# Mutating a minibinder against a Novosphingobium TonB C-terminal domain-containing protein

The target is a TonB C-terminal domain-containing protein from Novosphingobium.

Target sequence: MMKTAKTLALGLFAAACVAGPAHAQSVDWIRQVTRTIASKQTYPKAAQARGEEGTAKVKIYVAASGAVERAELVTPSGSTSLDREALALPSRTGSVPPPPGGATSVTVPITWKLL

Starting minibinder: SRMERELATMEGLHAEMTRRLDAAEAAGDDSEASLQFRIYLNFGMDQAKDIYAAGDEEAMAEHSRKFVRFVADWLAQ

Predicted complex (target, then binder):
């Protein structure tokens, strides 16, 4: 039972929020953003070697075009190395699919776990 | 050597699971569970290569057991 990933889907929905004006974010768009960012995720070598794990929550500002404008650390992971990567990852991704409601921000969790 | 066999086993599992994940994605699977599995599969494989390069036989044996268990758990659901 504990091996299922069902809990993660609920957590991602709860982490999604609309900041500022009433721009609707679709569940599908949030899923695509999470997938795009996660596809570029790397494990910082120093953090991996030291056995550091954690989840950083990052608020990402996305232009109407889908360009990633900036990121803010909302919740630190407990590791300086992981936090640095969490802040760099959205910009390194470059762009995400254009938000359906125009420019917006979204908070996403980024998790590092060793096997 | 033992470490060479352990690395080859993990490389084989990584390749096979990657093929299955790619096929599922092509068939429309965009689940968060599959994405998470792919991410940690890749992290585990990268760590195996680092442990192998370091020559740490004890860490390699432990990592190999964890990697195999991780794949087996995914396949059992």
């Amino acid at each position: 039972m504990m091996k299922t990933a069902k809990t993660l889907a609920l957590g991602l929905f709860a982490a999604a929020c609309v900041a500022g004006p009433a721009h609707a974010q679709s569940v599908d768009w949030i899923r695509q953003v999470t997938r795009t960012i996660a596809s570029k995720q790397t494990y910082p070598k120093a953090a991996q070697a030291r056995g550091e794990e954690g989840t950083a929550k990052v608020k990402i500002y996305v232009a109407a075009s889908g360009a990633v404008e900036r990121a803010e650390l909302v919740t630190p992971s407990g590791s300086t190395s992981l936090d640095r990567e969490a802040l760099a990852l959205p910009s390194r991704t470059g762009s995400v699919p254009p938000p359906p409601g125009g420019a917006t921000s979204v908070t996403v969790p980024i998790t590092w776990k060793l096997l | 050597s033992r470490m060479e066999r352990e690395l080859a086993t993990m490389e084989g599992l990584h390749a096979e699971m990657t093929r299955r994940l790619d096929a599922a994605e092509a068939a429309g699977d965009d689940s968060e569970a599959s994405l998470q599995f792919r991410i940690y599969l890749n992290f585990g494989m990268d760590q195996a290569k680092d442990i192998y390069a370091a020559g740490d036989e004890e860490a390699m044996a432990e990592h190999s057991r964890k990697f195999v268990r991780f794949v087996a758990d995914w396949l059992a659901q």

Every structure here is computed, and every binding outcome is inferred from those structures, not measured.

## Helices 2 and 3 and the target's C-terminus

In silico, I39L with K66E should sharply lower affinity for the target. In the starting design, our baseline, Ile39 on helix 2 packs against target Ala38, and Lys66 on helix 3 against target Leu115. The mutant has no reliable pose. Leu115 ends the target chain, so a glutamate might be repelled by its terminal carboxylate, though the reshaped side chain at 39 could also be responsible.

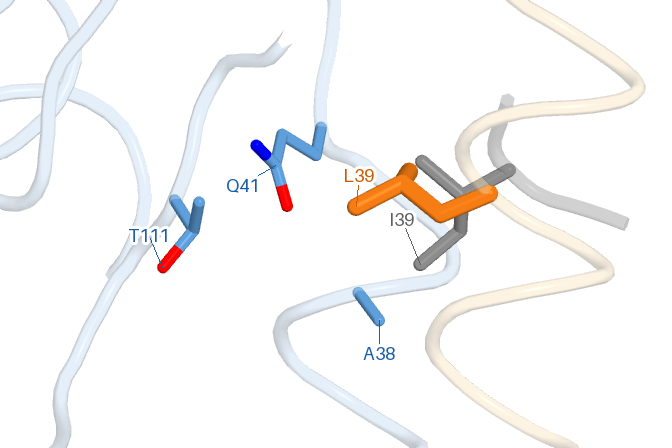
I39L beside target Ala38, Gln41 and Thr111, with the old side chain gray, the new one orange and target residues blue. These views use one predicted model apiece and draw its polar contacts as dashes; a bond that most other predictions lack is treated as absent in the text.

Provided E32P and F70K are present, the binder's predicted hold loosens greatly. Binder Glu32 rests on target Leu12, whereas proline makes no lasting contact. Lys70 still reaches target Leu115, but without phenylalanine's broad hydrophobic face. The pose shifts, and new packing, including binder Leu35 on target Thr34 and binder His63 on Leu115, apparently cannot compensate.

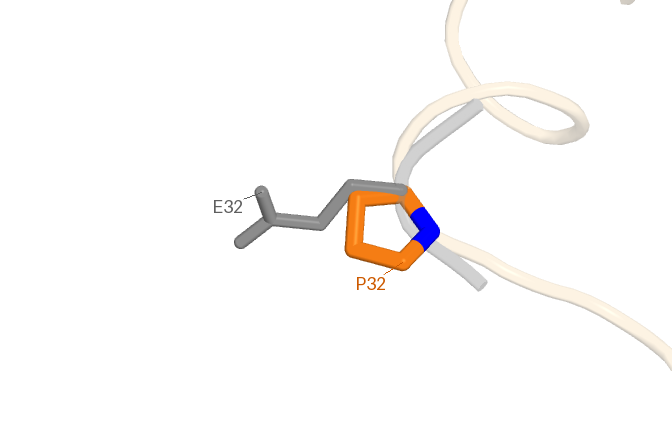
E32P, with the old binder laid onto the new pose and no target residue near enough to draw.

Binding-wise, the E25F and K66E mutant is predicted to be badly impaired, and it cannot be placed with confidence. Glu25 on binder helix 1 forms a salt bridge with target Arg35, which phenylalanine cannot do. K66E again changes a neighbor of target Leu115, so the salt bridge's share of the loss is unclear.

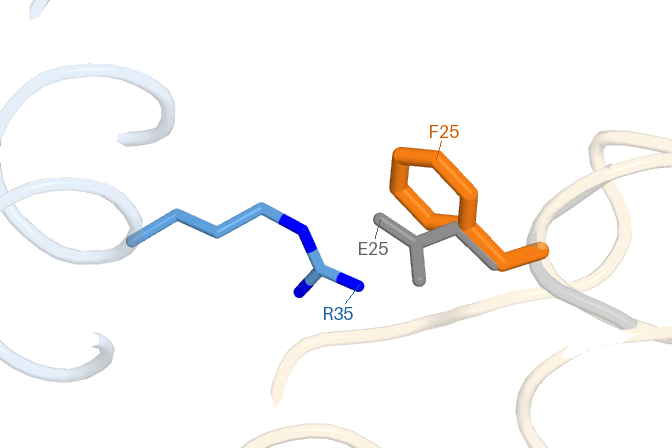
E25F near target Arg35, with the mutant laid onto the earlier design's pose.

In the model, D50P with K66E renders the binder far less sticky, leaving no dependable pose. Proline removes the salt bridge from binder Asp50 to target Lys45 and, lacking a backbone NH, probably disturbs helix 2. K66E is common to several heavy losses, but it never appears alone.

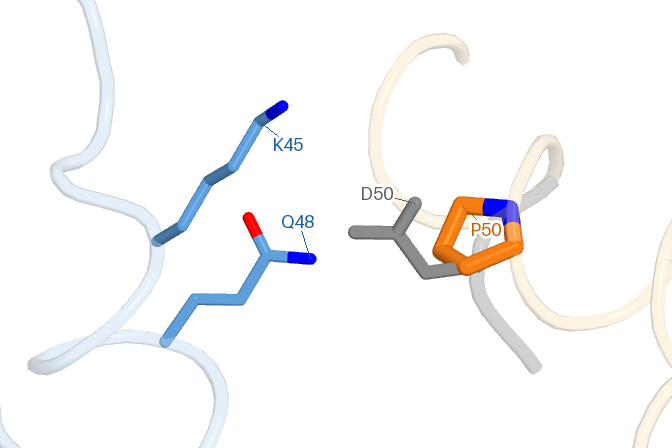
D50P near target Lys45 and Gln48.

As for F70K with D73Q, the binder is expected to end up binding much worse, and its placement becomes uncertain. Binder Asp73 has no steady target contact, while Phe70 packs on target Leu115. With both Lys70 mutants faring poorly, I suspect that this leucine needs a hydrophobic partner.

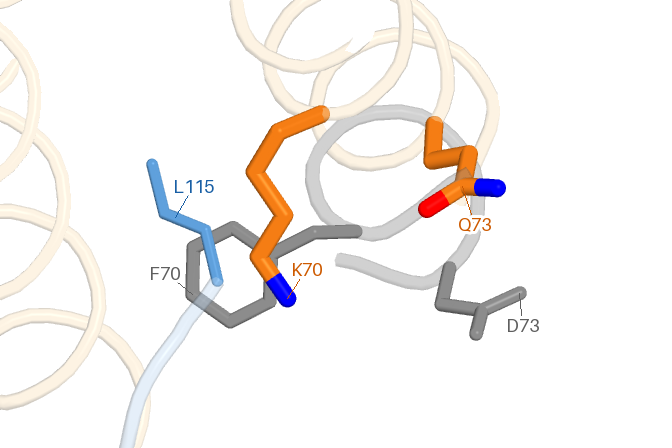
F70K and D73Q, shown with target Leu115.

## Along the face of helix 2

In silico, L35R with A76V should cut affinity severely. No convincing pose emerges. Binder Leu35 lies against target Arg35 and Ala38, so arginine would put a positive charge on a greasy contact beside another positive charge. That seems the likelier cause, since binder Ala76 on helix 3 makes no steady contact.

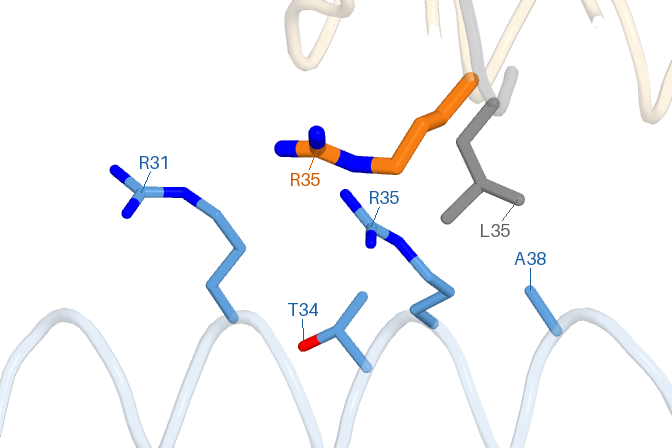
L35R among target Arg31, Thr34, Arg35 and Ala38.

With Q36F and F67Q present, the modelled grip becomes far looser and the pose unreliable. Binder Gln36 has no persistent partner, but Phe67 on helix 3 packs on target Leu115. Polar glutamine plausibly weakens that patch, though a bulky ring at 36 may bring its own trouble.

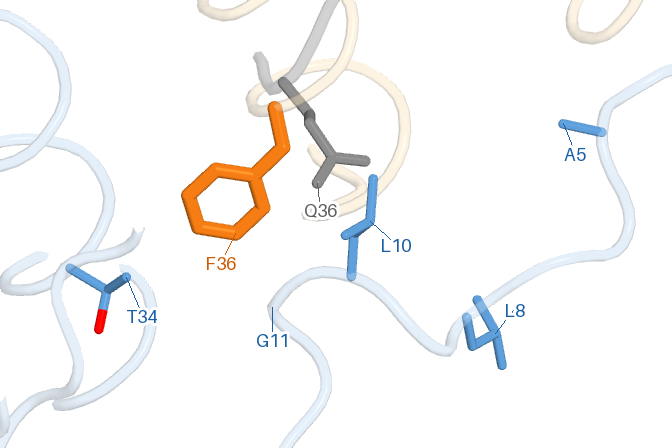
Q36F with target residues including Leu8, Leu10 and Thr34.

For binding, the E32M and F43L mutant is computed to be heavily impaired, again without a trustworthy pose. Binder Phe43 packs on target Gln41, Thr42, Tyr43 and Trp112 and has a backbone hydrogen bond to Gln48. Leucine is smaller and not flat, so it probably fills this site poorly. Binder Glu32, which touches target Leu12, changes too and cannot be ruled out.

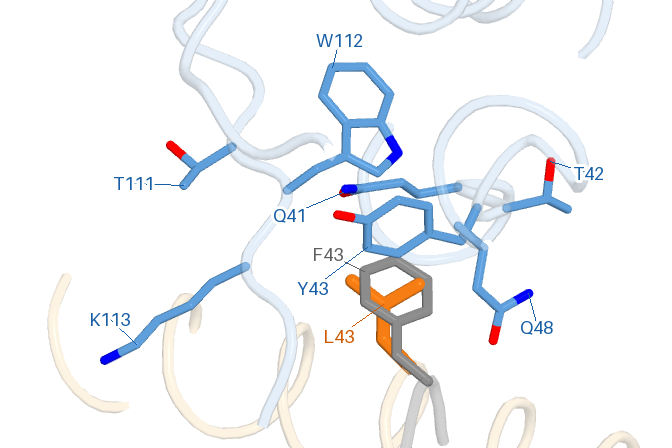
F43L with target residues including Gln41, Thr42, Tyr43 and Trp112.

In the prediction, I39V with K49R makes the binder stickier, and this mutant becomes the baseline. Binder Val39 keeps the packing on target Ala38, and binder Leu35 gains contact with target Thr34. Neither lysine nor arginine at 49 steadily touches the target. Trimming a methyl group may let helix 2 settle more comfortably, but the mutations are not tested separately.

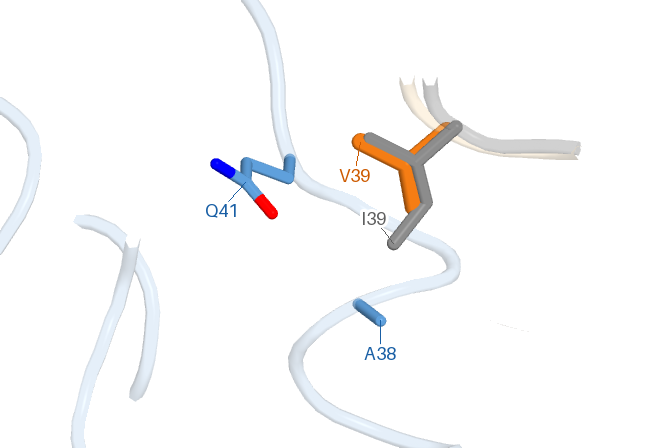
I39V beside target Ala38 and Gln41.

As for V39H with F67I, predicted binding ends up much worse. Binder His39 packs on target Ala38 and Gln41 and hydrogen-bonds to the latter, but Ile67 only grazes target Leu115. Binder Leu35 loses target Ala38, while binder Asp30 trades a backbone hydrogen bond to target Arg35 for a salt bridge. The new polar contacts seem a poor exchange for the lost packing.

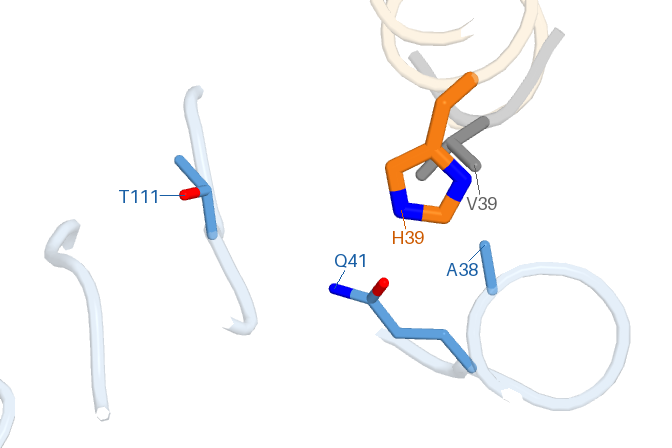
V39H near target Ala38, Gln41 and Thr111.

In silico, Y40N with Y52F should raise affinity, and both are carried forward. Binder Tyr40 packs on target Lys113, whereas Asn40 only brushes Lys113 and Leu115. Position 52 has no steady contact either way. Binder Gln36 picks up target Thr111, and binder Asp30 loses its backbone hydrogen bond to target Arg35. These contacts do not clearly explain the gain.

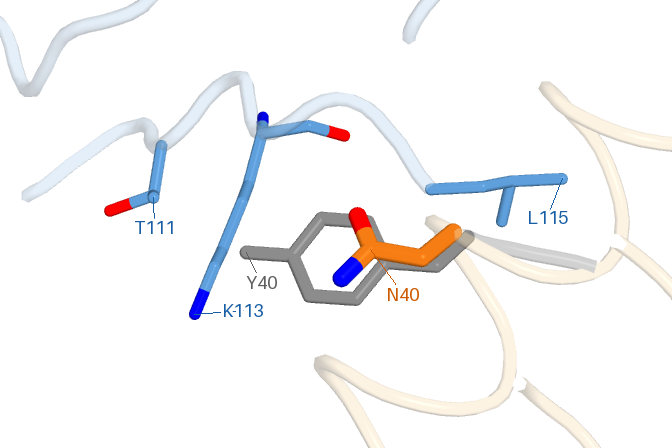
Y40N near target Thr111, Lys113 and Leu115.

## The loop at 30 and the contacts around 40

Once D30S and D50L are present, the binder's hold is expected to slacken dramatically. In this baseline, binder Asp30, in the loop before helix 2, forms a salt bridge with target Arg31, and Asp50 forms one with target Lys45. The neutral replacements hardly reach those partners, and binder Phe67 also comes off target Leu115. The acids may anchor the two ends of helix 2.

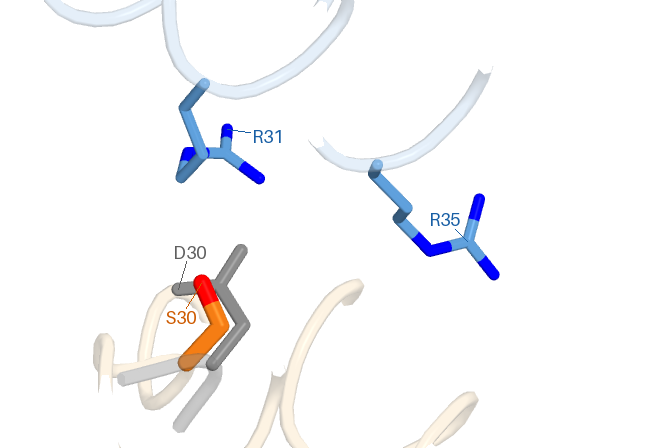
D30S near target Arg31 and Arg35.

In binding terms, the D30K and N40Y mutant is predicted to be impaired. Binder Lys30 gives up the salt bridge to target Arg31 and merely skims Arg35, as one might expect of a positive charge facing arginines. Tyr40 restores packing on target Lys113, but binder Gln36 loses target Thr111. Either the charge reversal or the undoing of Y40N could account for the drop.

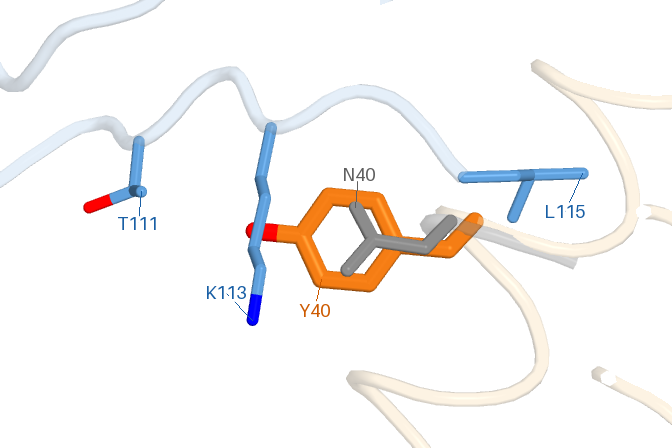
N40Y near target Thr111, Lys113 and Leu115.

As modelled, R38Q with N40R renders the binder stickier, giving a new baseline. Binder Arg38 sits close to target Arg35, and glutamine removes that like-charge pairing while scarcely touching it. Binder Arg40 packs along target Lys113 and hydrogen-bonds to the backbone of target Leu114. Together, these changes presumably outweigh the new like charge near Lys113 and the lost contacts of binder Leu35 with target Thr34 and binder Gln36 with target Thr111.

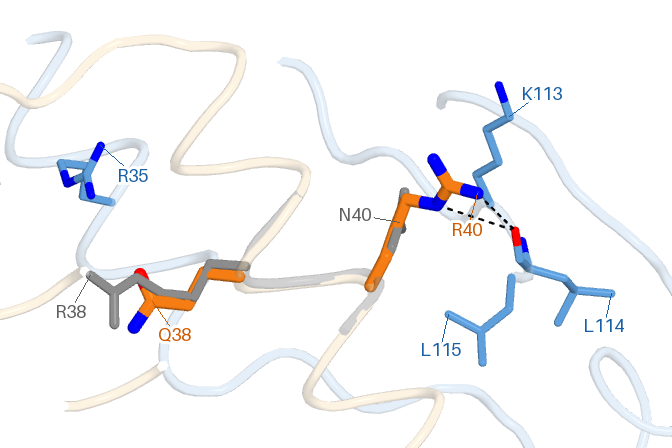
N40R and R38Q with target Arg35, Lys113, Leu114 and Leu115.

Turning to V39I with R40K, the binder is computed to bind worse. Binder Val39 now only lightly touches target Ala38, Gln41 and Thr111, while isoleucine packs on Ala38. Binder Lys40 keeps the hydrogen bond to the target Leu114 backbone and packs on Lys113 and Leu115. The contacts offer no obvious reason for the loss, though it agrees with the earlier hint that valine suits position 39.

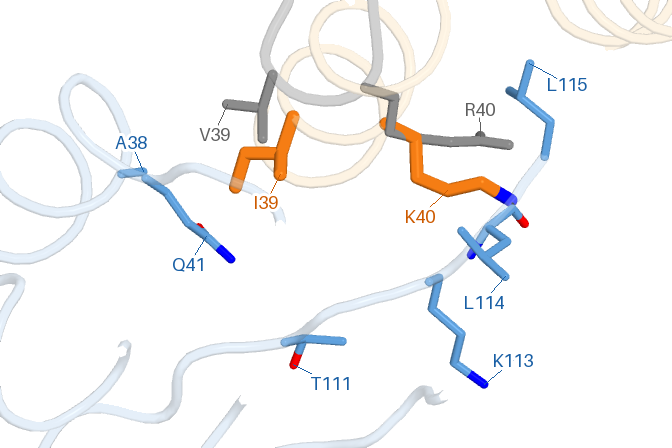
R40K and V39I with target residues including Ala38, Lys113, Leu114 and Leu115.

## The Leu115 patch and the Arg35 side

In silico, H63Q with F70Y should leave affinity about the same, so the baseline stays. Binder position 63 only grazes target Leu115 with either side chain, and Tyr70 packs on it as phenylalanine does, suggesting that the ring is what counts. Extra packing by binder Arg40 on target Leu114 and Leu115, and by binder Lys66 on Leu115, brings no clear benefit.

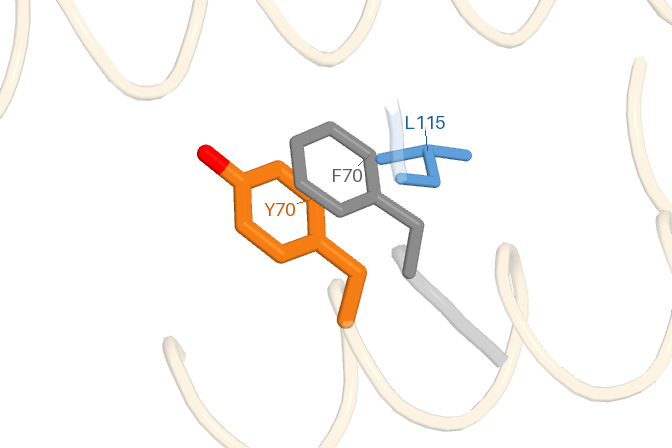
F70Y beside target Leu115.

Provided S34N and V39A are present, the predicted hold loosens. Binder Asn34 loses serine's faint touch on target Arg35, and Ala39 retains only a slight contact with target Gln41. A salt bridge from binder Asp30 to target Arg35 and packing of binder Gln36 on target Thr111 do not rescue the mutant. Alanine may simply be too small, although S34N could contribute.

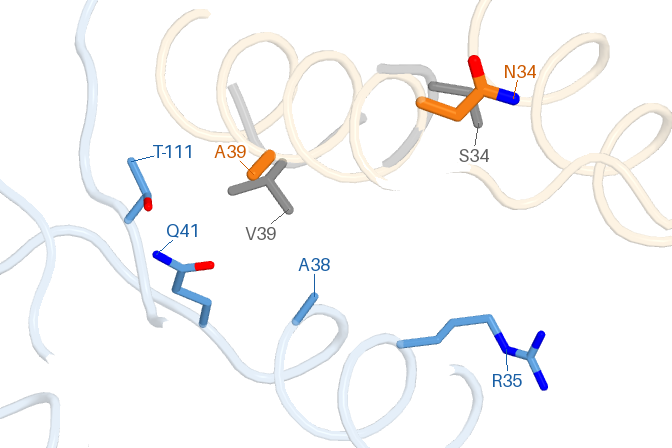
V39A and S34N with target Arg35, Ala38, Gln41 and Thr111.

Binding-wise, the E25Q and D30E mutant is predicted to be essentially unchanged, and it is not kept. Binder Gln25 packs on target Arg35 without a salt bridge, while the longer Glu30 takes over that bridge in place of Asp30's bridge to target Arg31. The target's arginines seem to need a nearby acid, with some freedom in where it comes from.

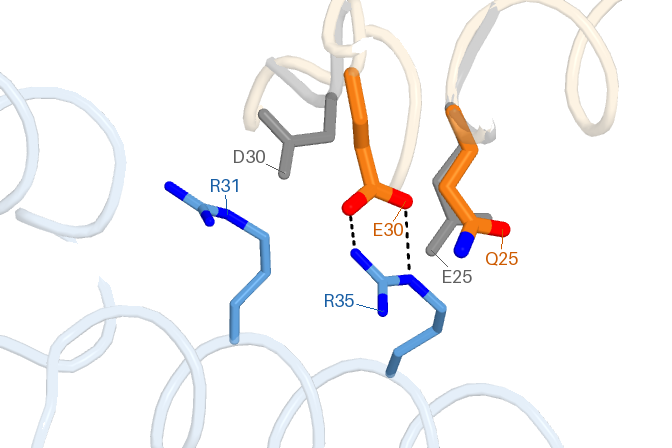
D30E and E25Q near target Arg31 and Arg35, with the old binder laid onto the new pose.

In the computation, L35K with F43R leaves the binder far less sticky, with no credible pose. Binder Leu35 on target Arg35 and Ala38, and binder Phe43 on target Gln41, Thr42, Tyr43 and Trp112, are both hydrophobic contacts. Charged replacements would be costly to bury, which fits the earlier loss with arginine at 35.

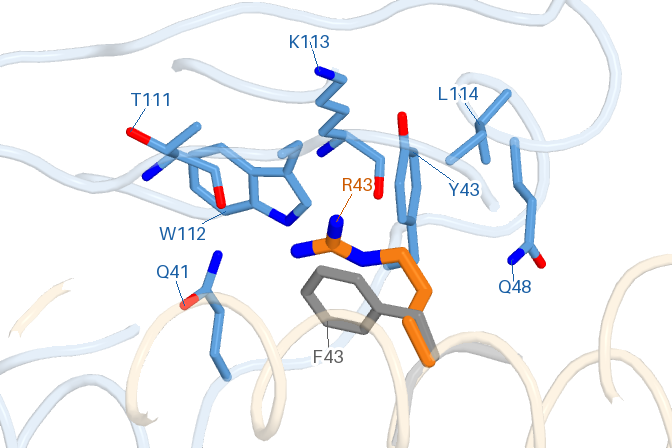
F43R near target residues including Gln41, Tyr43 and Trp112, with the mutant laid onto the earlier design's pose.

## What this target wants from a binder

The best design carries R38Q, I39V, Y40R, K49R and Y52F. It has a confidently modelled interface and is predicted to bind far better than the starting design.

Final sequence: SRMERELATMEGLHAEMTRRLDAAEAAGDDSEASLQFQVRLNFGMDQARDIFAAGDEEAMAEHSRKFVRFVADWLAQ

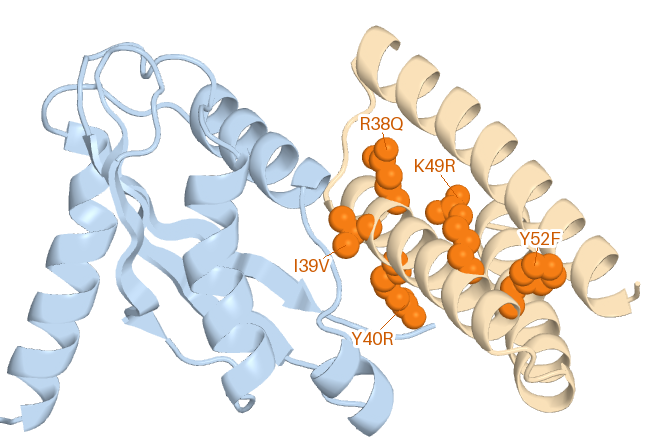
The whole final complex, with the target pale blue, the binder pale orange and side chains that differ from the start as orange spheres.

The predictions favor keeping the binder's hydrophobic contacts: Leu35 on target Arg35 and Ala38, Phe43 against target Gln41 to Tyr43 and Trp112, and Phe67 and Phe70 on target Leu115. Tyrosine appears acceptable at 70.

Around these, they favor binder acids facing the target's positive charges, with Glu25 and Asp30 toward Arg35 and Arg31, and Asp50 toward Lys45. Binder Gln47 also packs on target Gln48, but is untested. The preferred middle of helix 2 has neutral glutamine at 38, compact valine at 39, and arginine at 40 reaching the target Leu114 backbone.

The predictions argue against positive charge at binder positions 30, 35, 43 and 70, smaller side chains at 43 and 67, glutamate at 66, and proline at 32 or 50. Every mutant changes two positions, so each of these preferences is an inference from paired mutations.